Engineer: The target is an AraC effector-binding domain-containing protein from Pseudoalteromonas: MEVKTFAPRQVVGISTRTNNHYEQTEGEGHIIQLWQTFNQRYTPLLNQGATLYGIYSHYESDHHGDFKATVATDAAELIAHADKDQALQPQQLNAGRYLSFAAQGEMPQTVIRLWELVWRYFEQTDCPYQRAYLQDIEIYHHSDEVEIAISIL

The starting nanobody, also numbered sequentially along its chain, is: QVQLQESGGGLVQAGGSLRLSCAASGGTSSIDYMAWFRQAPGKAREFAAGISRSGSSTDYEDSVKGRFTISRDNAKNTMYLQMNSLKPEDTAVYYCAAIIGFWNDNGGFVGWSIYWGKGTQVTVSS

This is the structural model for those sequences.
């Protein structure tokens, strides 16, 4: 776990608006449909080594309210394709201050367990950081590594 | 579309045992990991136990380790949670979750999503 300052980064992707109550009470939520659509339409266009981002942003309030979920990439081949597909929208990974959590191991259990660690960390009574609810990012690196960057005040 | 049906919840005295079941149907070949989450009154939903597709890898939250055992029967597409030495703090709605991973053509992991069951109530009395 480490504090990072990110520079801005251009990405393209698809988005949906949702909330955690809906995602937890509907059998097939909006986020799973978003990933299914991305995997069907766009993943085949990506070269080896492309980085994918899961982005949570535009929070109505905090994790209890509505937010925007985005699946995106900075892969040049998909950025170039965006002129031909209006569903792909430009987005930006925001510059700013983040608390970064990373893990490596068998998926998907590694990312599931990493999120549990993130939630427990911010629930601590003496937590030295507060979530900003600006933009939070899942970063799928090469190999079995996943990073979760939480925007902080 | 994956559908999950939990069963086996109920009222039990502290120190007792329950066995939860989660039957999965529809598109089950895509499920990479299954888990039990629980939500106590007034708290966020939190991970309790999880199991890989093969059943060879299991994960437990520290507060249940040694008392709960997760298992699965792939022929029946059913996951189980054996809960022993139950405490009042274990009182919660227990939700089955099925996790779908996404991989690119090179086998790289590129995302995940989750299906939820409706939940089953477990109440542990003093």
């Amino acid at each position: 776990m480490e504090v990072k300052t990110f520079a801005p980064r251009q990405v393209v992707g698809i988005s949906t608006r949702t909330n955690n109550h809906y995602e937890q009470t509907e059998g097939e939520g909006h986020i799973i449909q978003l990933w299914q659509t991305f995997n069907q339409r766009y993943t085949p266009l990506l070269n080896q080594g492309a980085t994918l981002y899961g982005i949570y942003s535009h929070y109505e309030s905090d994790h209890h309210g509505d937010f925007k979920a985005t699946v995106a990439t900075d892969a040049a081949e998909l950025i170039a394709h965006a002129d031909k597909d209006q569903a792909l929208q430009p987005q930006q990974l925001n510059a700013g201050r983040y608390l970064s959590f990373a893990a490596q191991g068998e998926m998907p259990q590694t990312v599931i367990r990493l999120w549990e660690l993130v939630w427990r960390y911010f629930e601590q009574t003496d937590c030295p950081y507060q979530r900003a609810y600006l933009q939070d990012i899942e970063i799928y690196h090469h190999s079995d590594e996943v990073e979760i960057a939480i925007s902080i005040l | 579309q994956v559908q999950l049906q939990e069963s086996g919840g109920g009222l039990v005295q502290a120190g007792g045992s329950l066995r939860l079941s989660c039957a999965a149907s529809g598109g089950t070949s895509s499920i990479d990991y299954m888990a039990w989450f629980r939500q106590a009154p007034g708290k966020a939903r939190e991970f309790a136990a999880g199991i890989s597709r093969s059943g060879s890898s299991t994960d437990y939250e520290d507060s249940v380790k040694g008392r709960f055992t997760i298992s699965r029967d792939n022929a029946k597409n059913t996951m189980y949670l054996q809960m022993n030495s139950l405490k009042p703090e274990d009182t919660a709605v227990y939700y089955c979750a099925a996790i779908i991973g996404f991989w690119n053509d090179n086998g790289g992991f590129v995302g995940w999503s989750i299906y939820w069951g409706k939940g089953t109530q477990v109440t542990v009395s003093s």

How does it sit?

Analyst: Mostly through CDR3. Binder F102 lies against target W35, Q36 and N39, while binder F109 and W112 cover a hydrophobic patch around target V111 and Y140. CDR1 touches target P108, and the framework reaches the helix carrying target R113 and E116. All structures and binding effects here are computed estimates, untested by experiment.

Engineer: Is the first step, D32->W in CDR1 with D59->M in CDR2, expected to keep, gain or lose binding?

Analyst: Likely to lose a great deal. Binder D32 rests on target P108, and binder D59 grazes target Q109. With both acids replaced by larger, oilier residues, no reliable pose emerges, and either could be responsible.

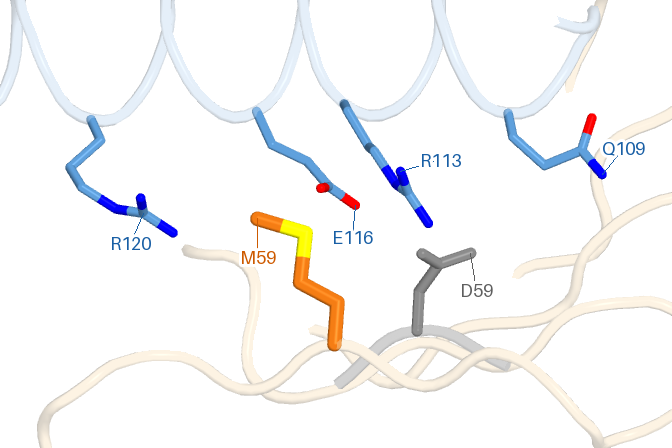
D59->M near target Q109, R113, E116 and R120, with the old side chain gray, the new one orange and the target blue. Only one of the repeated predictions is pictured each time, with dashes for its possible hydrogen bonds; the text goes by what most predictions agree on, which may be fewer bonds.

Engineer: Does D59->Q with G108->D in CDR3 weaken or strengthen the grip?

Analyst: It strengthens the predicted grip, making this the incumbent, the design later steps build on. Binder Q59 settles against target Q109, and binder D108 hydrogen-bonds to target H142 where glycine made no steady contact. Together these may outweigh binder E61's lost salt bridge to target R113.

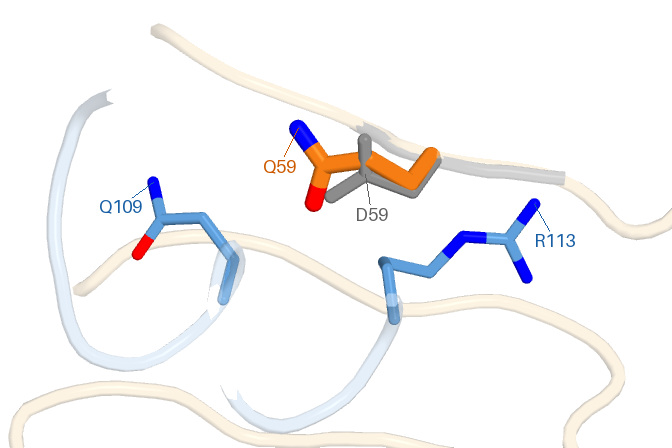
D59->Q beside target Q109 and R113.

Engineer: Do N106->D and G111->P, both in CDR3, favour binding or disfavour it?

Analyst: They strongly disfavour it in the model, leaving no dependable pose. Binder N106 touches target Q48, and binder G111 skims target W35 and Y140. Proline could distort the loop, though the added charge may also matter.

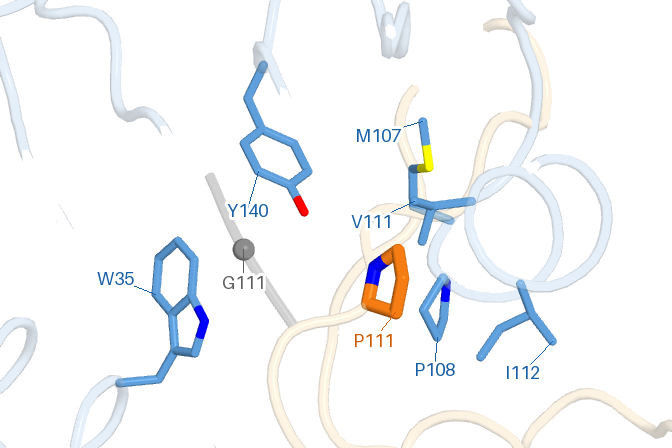
G111->P overlaid on the earlier pose, near target W35 and Y140.

Engineer: How do F109->D and Y115->H in CDR3 change affinity?

Analyst: They are predicted to lower it sharply, with no convincing pose. Binder F109 covers target M107, P108, V111 and Y140, probably a poor place for a charge. Binder Y115 hydrogen-bonds to target E28 and Q36, which the shorter histidine might not reach.

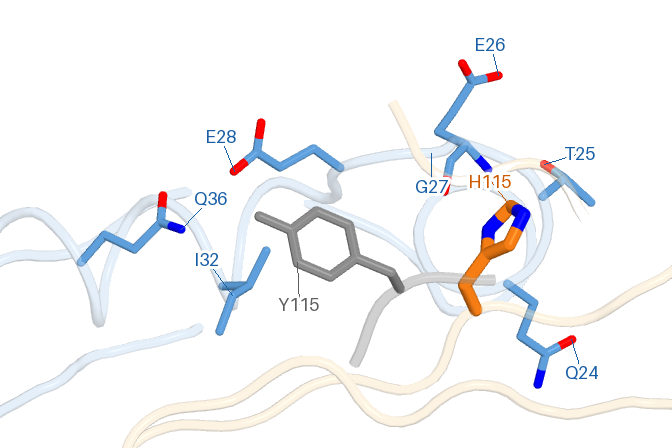
Y115->H near target E28, I32 and Q36.

Engineer: How's binding affected by G111->Y alone?

Analyst: Very negatively, by prediction. The tyrosine gains packing on target I32, W35 and Q36, but binder Q1 loses target E28 and binder R45 loses target Q24. The loop may need glycine's small size or backbone freedom to seat properly.

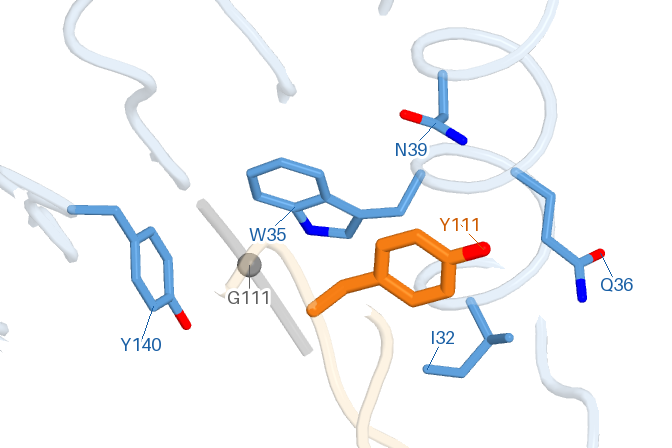
G111->Y among target I32, W35 and Q36.

Engineer: Would I99->T with G111->D, in CDR3, be affinity-maturing?

Analyst: No, predicted affinity erodes badly. Binder I99 packs on target P108 and I112, but the variant docks differently, with T99 only brushing target N39, T43 and P44, and D111 grazing target S143. Both add polarity near hydrophobic surface, so neither can be singled out.

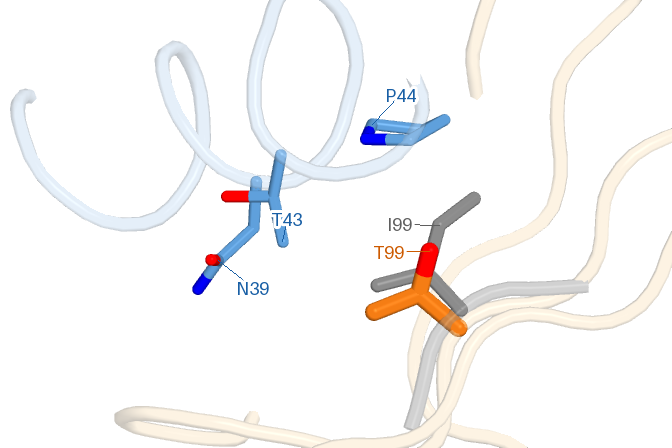
I99->T near target N39, T43 and P44, with the old binder overlaid on the new pose.

Engineer: Should W103->Y with D108->G, in CDR3, keep, gain or lose binding?

Analyst: The prediction is a loss. Binder W103 packs on target M107, which the smaller tyrosine hardly reaches, and glycine gives up the hydrogen bond to target H142. Either could contribute.

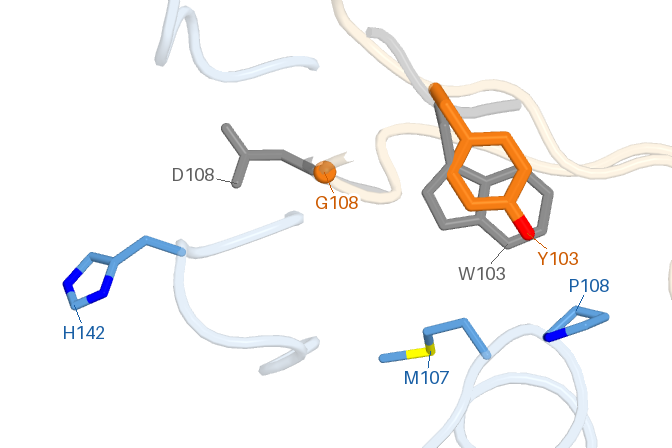
W103->Y and D108->G near target M107, P108 and H142.

Engineer: Does S52->N in CDR2 with N104->L in CDR3 tighten or loosen the grip?

Analyst: It should tighten it, in the model, and both carry forward. Binder N52 hydrogen-bonds to target E106, which serine only grazed. Binder L104 extends asparagine's light touch on target T43 to L46, N47 and A50.

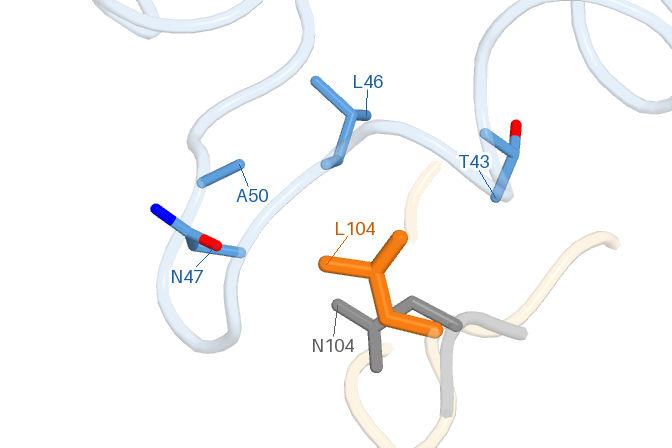
N104->L beside target T43, L46, N47 and A50.

Engineer: Do W112->K and Y115->L, in CDR3, favour binding?

Analyst: They heavily disfavour predicted binding, and no pose is trustworthy. Binder W112 packs on target V111, I112 and Y140, where lysine would probably bury a charge. Leucine also lacks the hydroxyl that binder Y115 offers near target E28 and Q36.

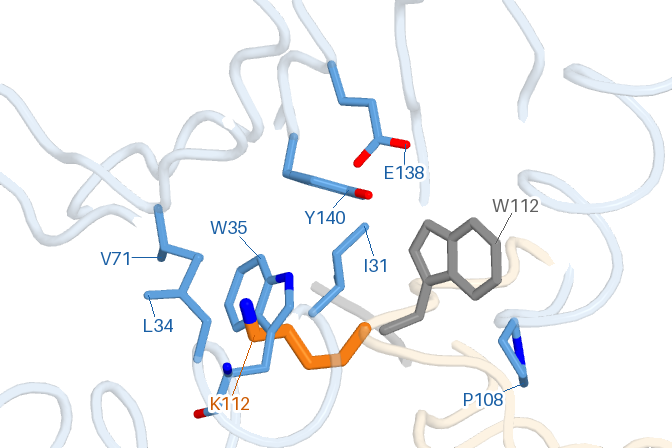
W112->K overlaid on the earlier pose, near target W35, E138 and Y140.

Engineer: How does L104->A change affinity?

Analyst: It lowers expected affinity. Alanine retains only a faint contact with target T43, losing L46, N47 and A50. This suggests that leucine's reach matters even where its contacts are light.

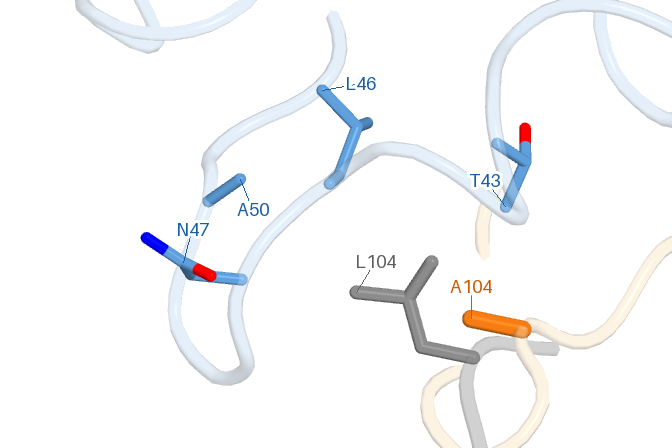
L104->A beside target T43, L46, N47 and A50.

Engineer: How's binding affected by S113->N in CDR3?

Analyst: Positively, the model says, giving a new incumbent. Like serine, asparagine packs on target I32, but its amide also hydrogen-bonds to the side chain and backbone of target E23. The pose shifts: binder F102 gains target I32 and Q36, and binder L104 gains target F38, while binder R45 releases target Q24.

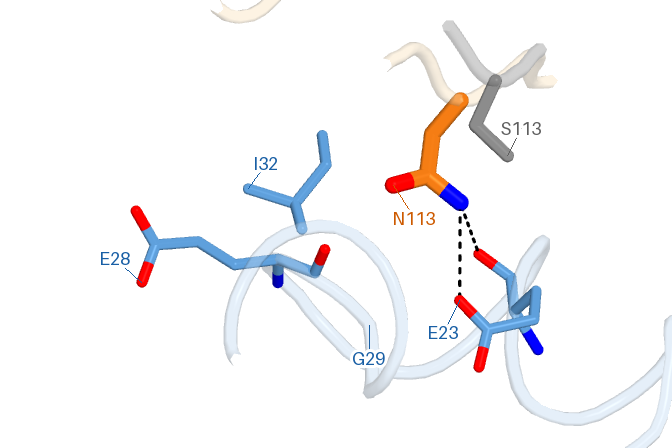
S113->N near target E23 and I32, with the old binder overlaid on the new pose.

Engineer: Would F102->T in CDR3 mature affinity?

Analyst: No, computed affinity falls steeply. The phenyl ring spans target I32, W35, Q36 and N39, whereas threonine holds only W35. Binder D105 also loses its hydrogen bonds to target N39, so the ring seems to brace the adjoining loop.

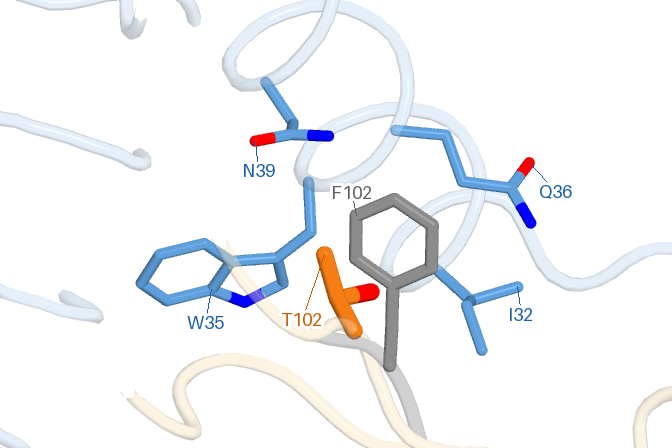
F102->T against target I32, W35, Q36 and N39.

Engineer: Is Y33->M in CDR1 with F109->Y expected to gain or lose binding?

Analyst: Expected to lose it. Binder M33 preserves the contacts with target P108 and Q109, but binder Y109 loses target V111 and Y140, and binder N52's bond to target E106 disappears. The hydroxyl may suit that hydrophobic patch poorly, though its effect isn't isolated.

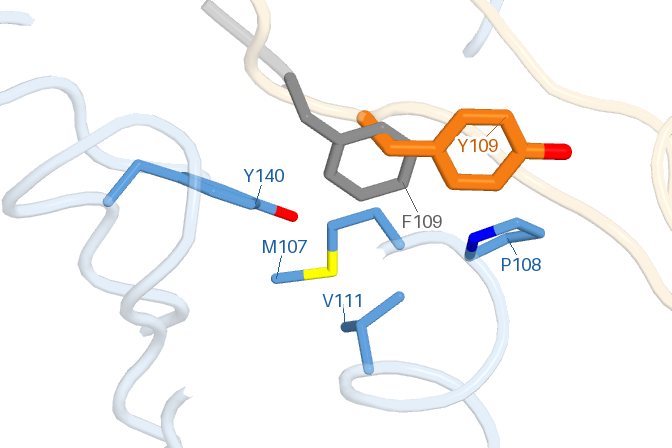
F109->Y near target M107, P108, V111 and Y140.

Engineer: Does Y33->S with G111->S weaken or strengthen the grip?

Analyst: It greatly weakens the modelled grip. The binder docks elsewhere, its S33 leaving target P108 and Q109 to graze Q40, and its S111 making no lasting contact. Losing the ring, losing the glycine, or both could explain it.

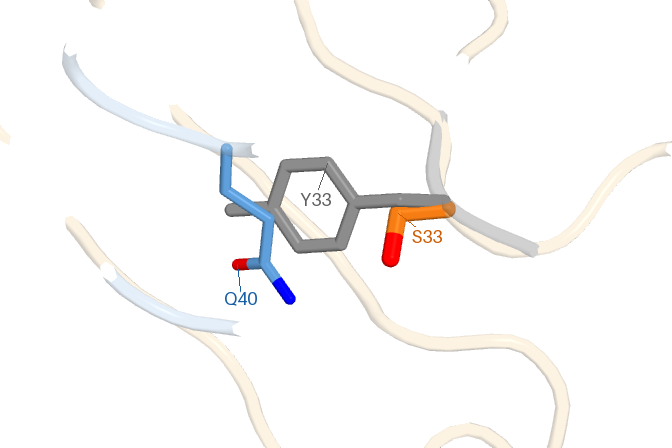
Y33->S near target Q40, with the old binder overlaid on the new pose.

Engineer: Does Y115->L alone favour or disfavour binding?

Analyst: It is predicted to disfavour it strongly. Binder Y115 now packs on target Q24 and hydrogen-bonds to the backbone of target G27. Leucine touches both but loses that bond, and binder L104 slips off target F38 and L52. The tyrosine may steady the whole loop.

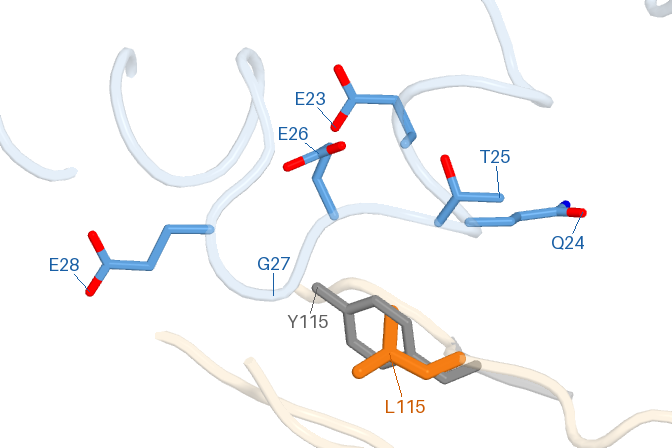
Y115->L beside target Q24 and G27.

Engineer: How does D108->Q change affinity?

Analyst: Predicted affinity stays about level, so the incumbent stands. Binder D108 now rests on target L52, while glutamine hydrogen-bonds to the backbone of target A50. The negative charge appears dispensable.

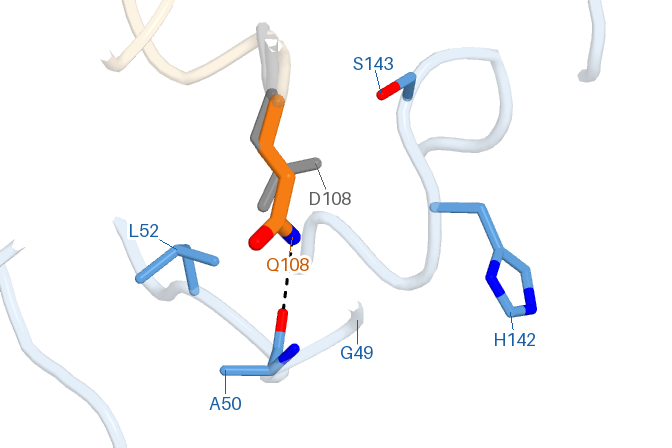
D108->Q near target A50, L52 and H142.

Engineer: How's binding affected by Q59->L with N113->L?

Analyst: Negatively, in the prediction. Binder L59 packs on target R113, which glutamine only brushed. Binder L113 packs on target I32 and W35 but cannot replace asparagine's hydrogen bonds to target E23. That plausibly costs binding, although both substitutions could contribute.

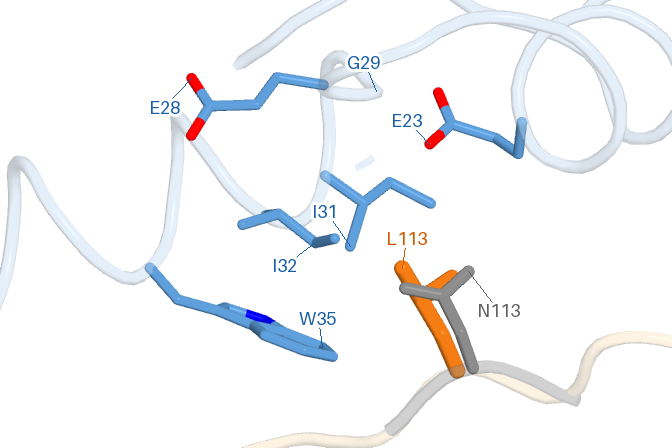
N113->L near target E23, I32 and W35.

Engineer: Which design comes out best?

Analyst: The one carrying S52->N, D59->Q, N104->L, G108->D and S113->N, with a confidently modelled interface and far better predicted binding than the start: QVQLQESGGGLVQAGGSLRLSCAASGGTSSIDYMAWFRQAPGKAREFAAGINRSGSSTQYEDSVKGRFTISRDNAKNTMYLQMNSLKPEDTAVYYCAAIIGFWLDNGDFVGWNIYWGKGTQVTVSS

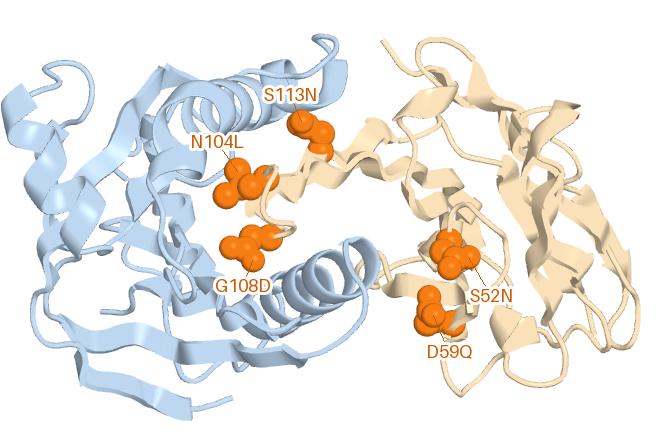
The final complex, with the target pale blue, the binder pale orange and the changed side chains as orange spheres.

Engineer: What does this target want from a binder?

Analyst: The predictions favour a hydrophobic CDR3 core edged with hydrogen bonds. The clearest single-substitution evidence supports binder F102 across target I32 and W35, leucine's bulk at binder 104 near target F38 and L52, binder N113 bonding to target E23, binder Y115 reaching the backbone of target G27, and glycine at binder 111.

Paired substitutions suggest keeping binder Y33, I99, W103, F109 and W112 on the patch spanning target M107 to I112 and Y140, with binder N52 bonding to target E106. Binder 108 accepts aspartate or glutamine. Avoid shrinking the aromatics, putting charge into the hydrophobic patch, adding a side chain at binder 111, or trading the rim's hydrogen bonds for packing alone.